Swaps in a minibinder against a bacterial HotDog protein

The target was a bacterial HotDog ACOT-type domain-containing protein, possibly a single domain of it. Its site combined largely uncharged strands with neighbouring loops and helical surfaces, including a stretch rich in arginine.

Target sequence: MEQGRPTAHSRVTLSRIMSAIDVNLYGTVHGGVLMKFVDDVAGASAARHSGGTAVTAAIDEIVFLEPVRVGDLVHAYAQVNWAGSSSMEVGVRVTAERWDAVEPAPIPVATAYLVFVGIDVAGRPRRVPPVLPGDAEDRRRFQEAMIRRDHRLARRTAIQKARAEHDGSDG

Starting binder, 65 residues in three helices: PVDYFGMQRRLIANPPDPDDPDVRRLVDLSMDLLFQMDRLDPDSPEGSATFDRFVATVEKLAARQ

In silico complex, binder last:
């Protein structure tokens, strides 16, 4: 019998101070470094929910709000919002605390939604437990994840139709 | 076996050119296959085959970095 897991089970936080080795020539953190950090926290969240290995399948959405600078204390918060048969949507929120701030106040740096797939030891897709939202906020995030999934399908279908009508043929 | 984890981490950090029509096509196909997998039993022949196609598509994306 497959039991669902509460949203809280998959909550993971990773924190890191950004060093000089992570930055570009302008003193901001290289985007690839931040993306690896996001993928790390999201992977830990997905693995915790699934109870096994999980791998990144896609980045559905990412919004960068503010640059990250050397010395910033960065926090990434992840949780699995929704799960299908073998896939999981992981939401990630990233904040930074400036090293030189007089009063520490975390600023939002990024939000991201990633899709992970559970895999077995042979690297094959594996069934994952459903998400059981615990409170009203978890239910809202679950519902929003379903909307994002449905929107992905609707948008892709519309784009494919528009391309076929515009091009007049499929080569 | 293919190092799928390492491949995806590299793609995330350094995605191929999004304006390349072949990259766009492969991204679109990968998302379609992921959607199909979500509706399938992963233990079924159909689910297993769909995942194979998904991995192959990601391999092609990685080759274009």
């Amino acid at each position: 019998m497959e039991q669902g897991r509460p949203t809280a089970h998959s909550r993971v936080t990773l924190s890191r101070i950004m060093s000089a080795i992570d930055v570009n020539l302008y003193g901001t953190v290289h985007g690839g470094v931040l993306m690896k950090f996001v993928d790390d926290v999201a992977g830990a969240s997905a693995a915790r929910h699934s109870g096994g290995t999980a791998v990144t399948a896609a980045i559905d959405e990412i919004v960068f709000l503010e640059p990250v600078r050397v010395g910033d204390l960065v926090h990434a918060y992840a949780q699995v919002n929704w799960a299908g048969s073998s896939s999981m949507e992981v939401g990630v929120r990233v904040t930074a605390e400036r090293w030189d701030a007089v009063e520490p106040a975390p600023i939002p740096v990024a939000t991201a939604y990633l899709v992970f797939v559970g895999i077995d030891v042979a690297g094959r897709p594996r069934r994952v437990p459903p998400v059981l939202p615990g409170d009203a906020e978890d239910r809202r995030r679950f519902q929003e994840a379903m909307i994002r999934r449905d929107h992905r399908l609707a948008r892709r279908t519309a784009i494919q139709k528009a391309r076929a009508e515009h091009d007049g043929s499929d080569g | 076996p293919v190092d799928y984890f390492g491949m995806q981490r590299r793609l995330i950090a350094n995605p191929p050119d999004p304006d390349d029509p072949d990259v766009r096509r492969l991204v679109d196909l990968s998302m379609d296959l992921l959607f199909q997998m979500d509706r399938l039993d992963p233990d079924s022949p159909e689910g297993s085959a769909t995942f194979d196609r998904f991995v192959a598509t990601v391999e092609k994306l990685a080759a274009r970095q």

All structures and effects on binding were computed with a model, and none was measured.

Round 1 tried Arg39Asp in the binder's second helix, where the arginine had no lasting contact with the target. The swap was predicted to boost binding and was kept. The new aspartate formed a salt bridge with target Arg149, so the gain probably came from putting a complementary charge beside a basic surface.

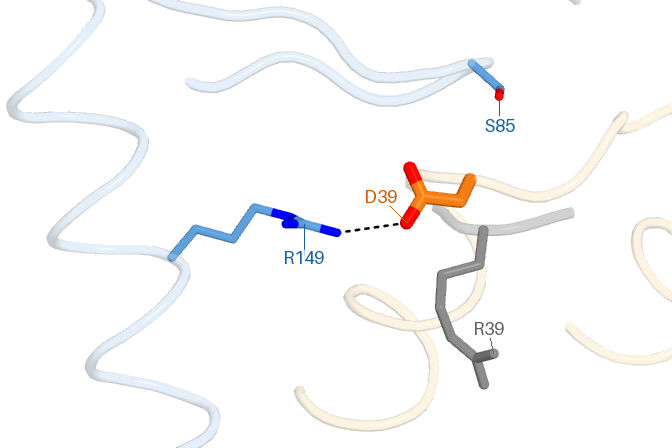
Arg39Asp near target Ser85 and Arg149, with the old side chain gray, the new one orange and target residues blue. Here and below, any dashes link polar atoms that lie close in one sampled model; a bond that most other predictions lack is treated as absent in the text.

Round 2 made Arg24His + Asp28Tyr + Asp32Asn along the same helix. Binder Arg24 had sat near the like charge of target Arg163, Asp28 had formed salt bridges with target Arg156 and Arg163, and Asp32 had rested against Arg156. The variant ranked lower. On the target, the histidine hydrogen-bonded to Gln160, the tyrosine lay against Arg156, Thr157 and Gln160, and the asparagine met Leu153. Losing two negative charges may have outweighed this packing, though no single swap could be blamed.

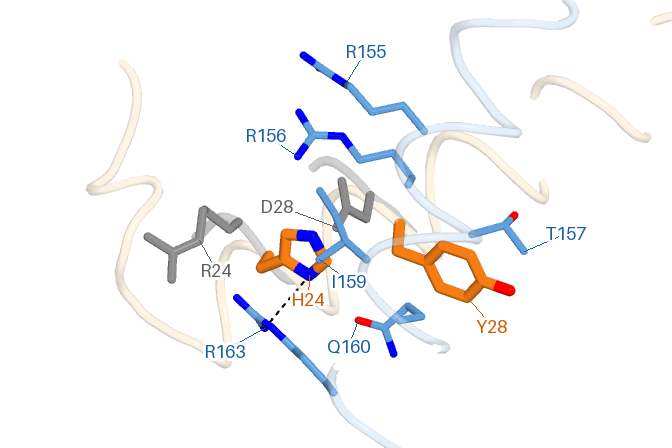
Arg24His + Asp28Tyr with target Arg156, Thr157, Ile159, Gln160 and Arg163.

Round 3 tested Val2Ile near the binder's N-terminus, where valine had no stable target partner. Predicted binding was weaker. Isoleucine found no partner either, and the small contact changes elsewhere did not explain the result.

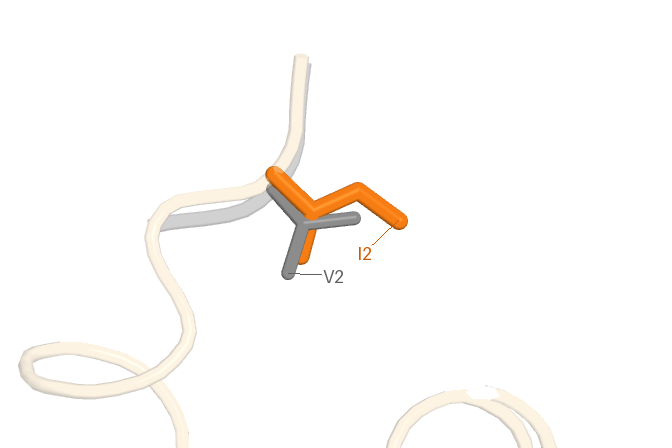
Val2Ile, with no target residue near enough to draw.

Round 4 combined Asp28Gly + Leu34Val + Phe54Ala. The aspartate had paired with target Arg156 and Arg163, the leucine had covered target Ala57 and Val115, and the phenylalanine had also touched Ala57. This design badly underperformed in silico and could not be placed reliably on the target. Lost charge, reduced hydrophobic bulk and a helix loosened by glycine were all plausible causes.

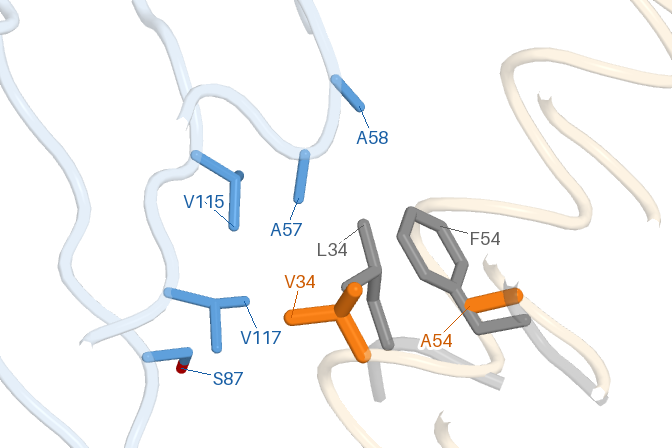
Leu34Val + Phe54Ala with target Ala57, Val115 and Val117.

In round 5, Ile12Ala shortened a first-helix side chain that had nestled among target Met35, Asp39, Thr56 and Ile59. The variant was predicted to bind much more weakly. Alanine only grazed Met35 and Ile59, suggesting that this pose needed a larger nonpolar group there.

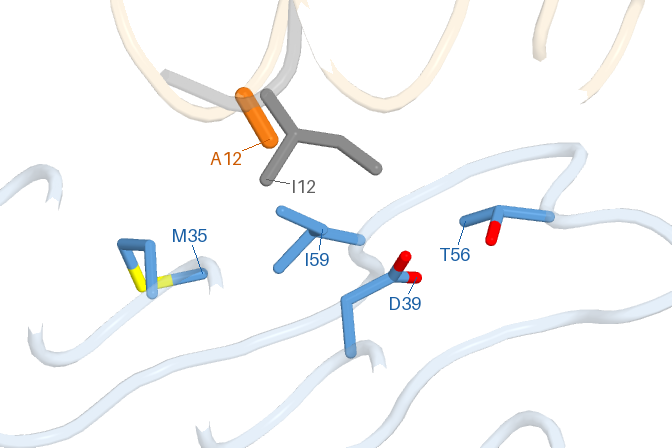
Ile12Ala with target Met35, Asp39, Thr56 and Ile59.

Round 6 put a polar residue into the same cluster with Ile12Asn. It ranked far below the best design so far, and no dependable pose emerged. Since asparagine is closer to isoleucine in size, hydrophobic character seemed to matter along with bulk.

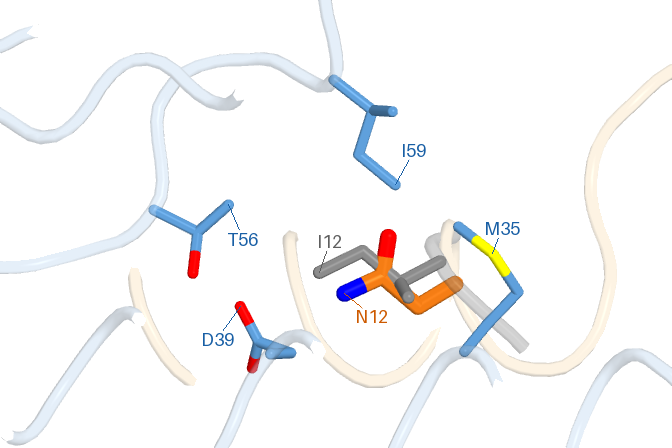
Ile12Asn laid onto the earlier pose, with target Met35, Asp39, Thr56 and Ile59.

Round 7 tried Tyr4Phe in the first helix, where tyrosine had leaned on target Val55 and hydrogen-bonded to the backbone of target Thr56. The swap was predicted to diminish binding. Phenylalanine retained the packing but lacked the hydrogen bond, which pointed to a useful role for the hydroxyl in this pose.

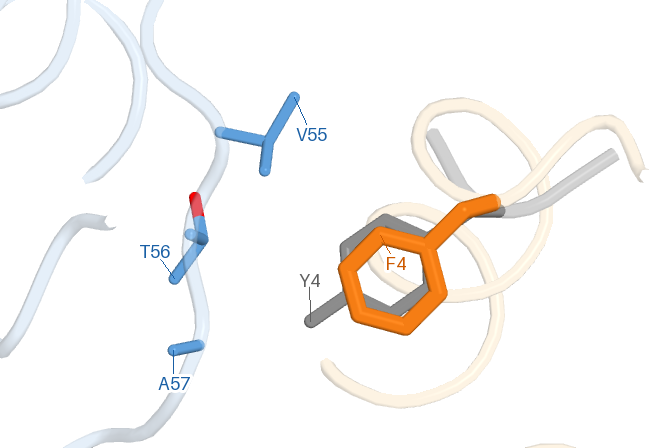
Tyr4Phe with target Val55, Thr56 and Ala57.

Round 8 made Asp32Met, replacing an acid that lay against target Arg156. The variant underperformed in silico. Methionine hardly reached that arginine, and binder Asp41 lost its salt bridge to target Arg127. As in round 2, removing negative charge from this face may have been the cost.

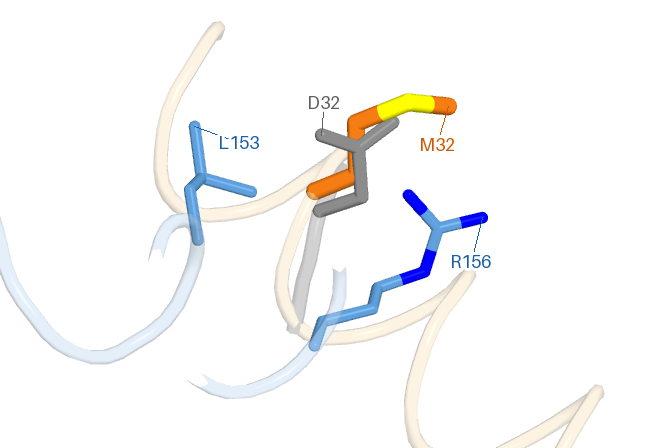
Asp32Met with target Leu153 and Arg156.

Round 9 tested Phe54His in the third helix, where the ring had rested on target Ala57. Predicted binding weakened. Histidine only brushed Ala57, and binder Asp38 lost its packing on target Trp82 and a backbone hydrogen bond to target Ser85. A smaller, more polar ring probably suited this nonpolar spot less well.

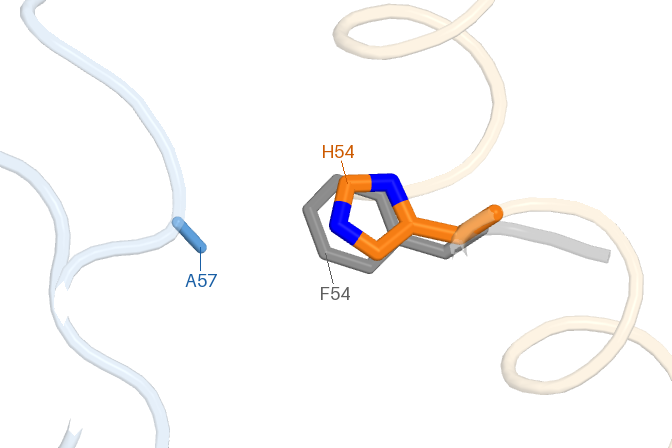
Phe54His beside target Ala57.

Round 10 placed Pro42Leu in the loop after the second helix, where proline had fitted against target Ser86, Pro125, Arg126 and Arg127. It ranked much lower. Leucine kept those partners except Arg126, but binder Met37 left target Val117, and Asp38 suffered the same losses as in round 9. Proline's rigidity may have held this whole stretch in place.

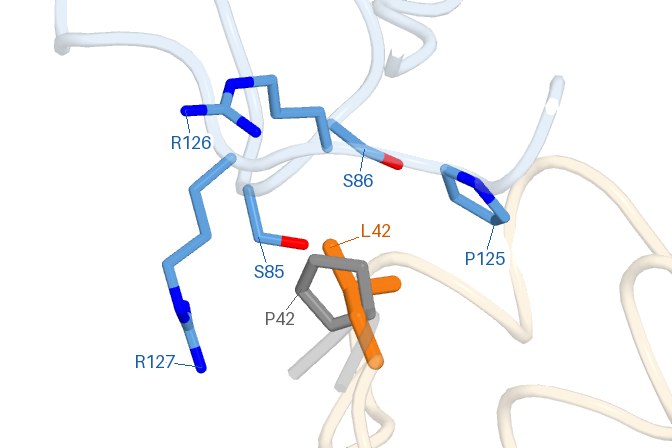
Pro42Leu with target Ser85, Ser86, Pro125, Arg126 and Arg127.

Round 11 tried Met31Glu in the second helix, where methionine had touched target Ala58 and Arg152. The variant was predicted to bind more tightly and became the best design so far. Glutamate lay against target Arg156, and the binder shifted. Binder Phe5 now met target Ala57 and Val117, binder Arg9 replaced Gln8 in bonding to the target's Thr56 backbone, and binder Tyr4 left target Val55. Either the added negative charge or the reseated first helix could have supplied the gain.

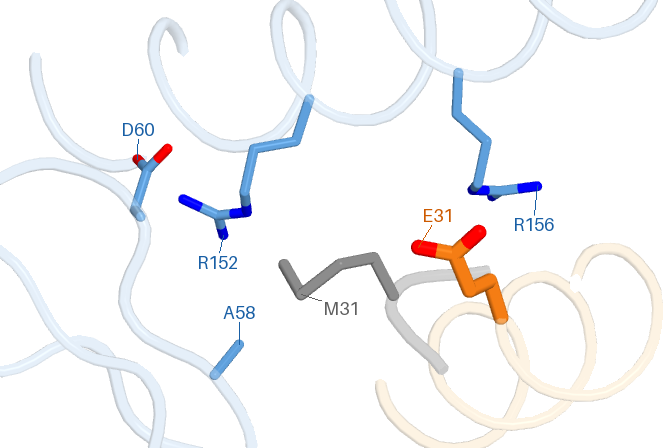
Met31Glu with target Ala58, Asp60, Arg152 and Arg156.

Round 12 made Met37Ser, at a second-helix position in only glancing contact with target Ser85, Ser86 and Pro125. Predicted binding was far weaker, and the model settled on no reliable pose. The methionine's faint contacts did not account for so large a drop.

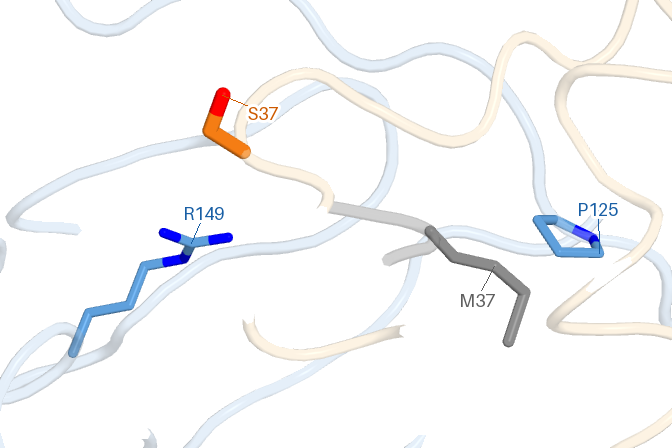
Met37Ser laid onto the earlier pose, with target Pro125 and Arg149.

Round 13 tested Ala62Leu in the third helix, where alanine made no persistent target contact. The design ranked far lower. Leucine made none either, but the pose moved and binder Phe5 left target Val55, Ala57 and Val117. The larger residue may have acted indirectly, by altering how the binder's helices packed.

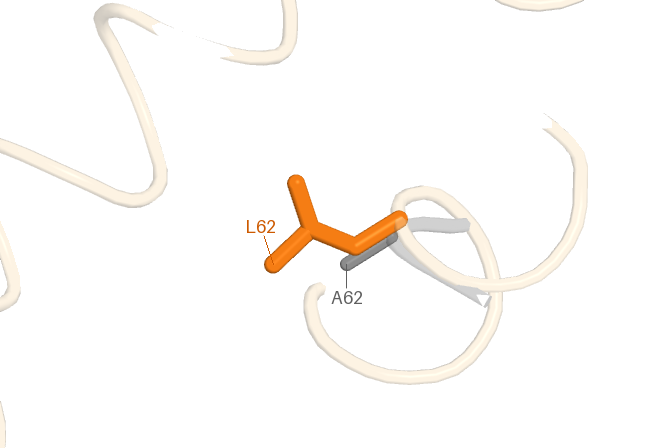
Ala62Leu with the old binder laid onto the new pose and no target residue close enough to draw.

In round 14, Glu31Leu replaced the acid lying against target Arg156. The swap was predicted to diminish binding sharply. Leucine took up methionine's former partners, target Ala58 and Arg152, and the pose shifted, undoing the contacts that binder Phe5 and Arg9 had gained in round 11. The chemistry at position 31 appeared to steer how the whole binder sat.

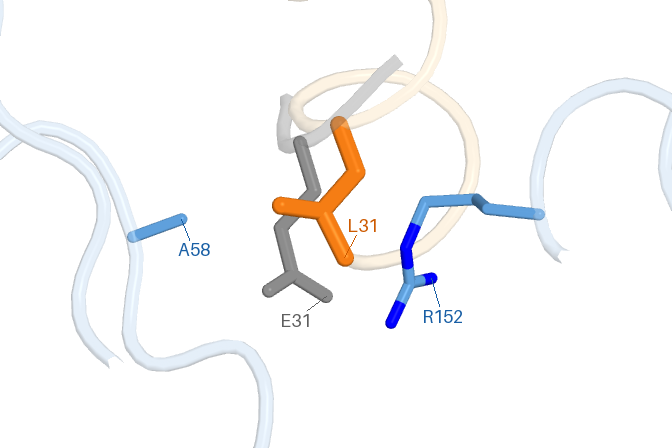
Glu31Leu with target Ala58 and Arg152, the old binder laid onto the new pose.

Round 15 combined Phe35Glu + Met37Ser + Gly47Leu. The phenylalanine had packed against target Arg149 and Leu153, the methionine had skimmed target Ser85, Ser86 and Pro125, and the third-helix glycine had no regular partner. Together they outperformed the best design so far in silico and were kept. Glutamate touched Leu153 and formed a salt bridge with target Arg156, serine made backbone-to-backbone hydrogen bonds with target Ser85, Ser86 and Ser87, and leucine covered Pro125. Because Met37Ser alone had fared so poorly, its effect apparently depended on its companions. Leucine may have replaced bulk that methionine once provided, but the credit could not be divided.

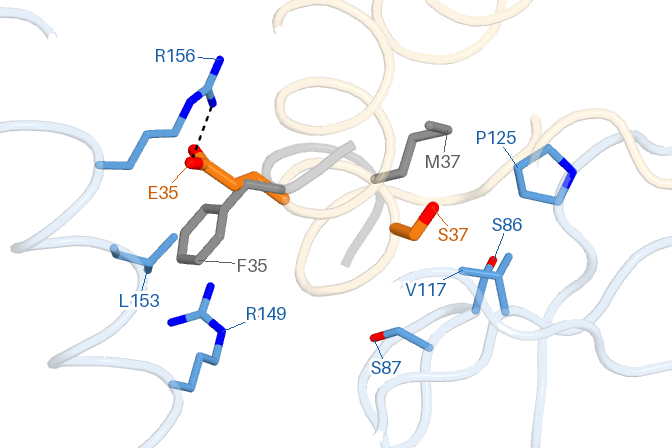
Phe35Glu + Met37Ser with target Ser86, Ser87, Pro125, Leu153 and Arg156.

Round 16 tried Glu31Asp, shortening a side chain that by now both packed against target Arg156 and formed a salt bridge with it. Predicted binding was essentially unchanged, and glutamate stayed. Aspartate preserved both interactions, suggesting that charge mattered more than length.

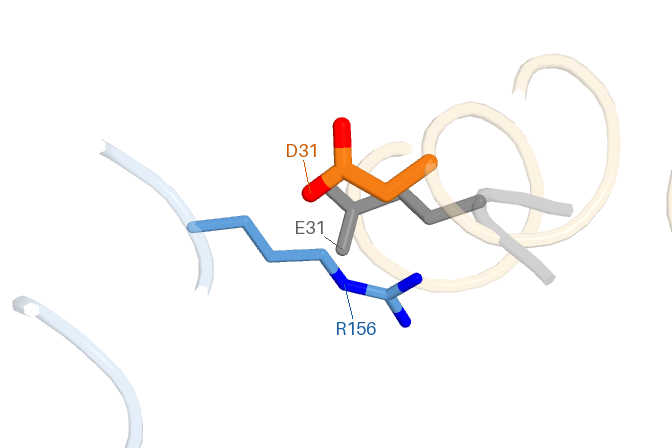
Glu31Asp beside target Arg156.

The best design overall came from round 15, carried Met31Glu + Phe35Glu + Met37Ser + Arg39Asp + Gly47Leu, and ranked far higher than the start, with a confidently predicted interface.

Final sequence: PVDYFGMQRRLIANPPDPDDPDVRRLVDLSEDLLEQSDDLDPDSPELSATFDRFVATVEKLAARQ

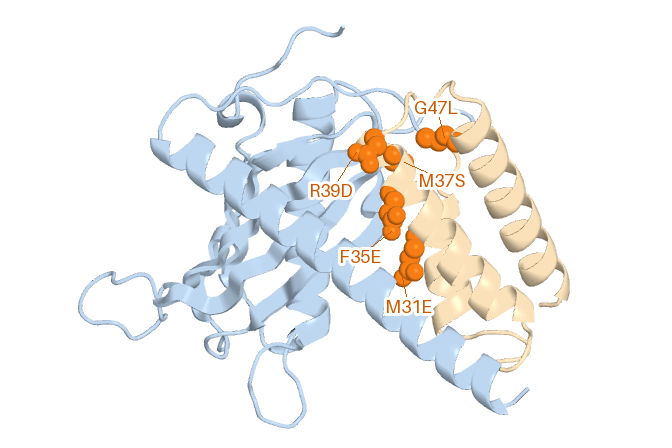
The final complex, with the target pale blue, the binder pale orange and side chains that differ from the start as orange spheres.

Against this target, the predictions favored an acidic second helix facing the arginines: binder Glu31, Asp32 and Glu35 at target Arg156, and binder Asp38 and Asp39 at target Arg149. Either acid served at position 31. Binder Asp41 and Asp52, never varied, added salt bridges to target Arg127 and Arg124.

They also favored nonpolar cover for target Val55, Ala57, Val115 and Val117, supplied by binder Phe5 and Leu34, and for the loop around target Pro125, supplied by binder Pro42, Leu47 and Phe51. Backbone hydrogen bonds from binder positions 37 and 38 held the target's Ser85 to Ser87 segment, although serine at 37 was favored only alongside Glu35 and Leu47. In the earlier pose, binder Tyr4, Ile12 and Phe54 each outranked the replacements tried.

The changes to avoid, by these predictions, were neutralizing the acidic face, making hydrophobic anchors smaller or more polar, replacing the loop proline, and enlarging binder positions 2 or 62, where added bulk found no target partner.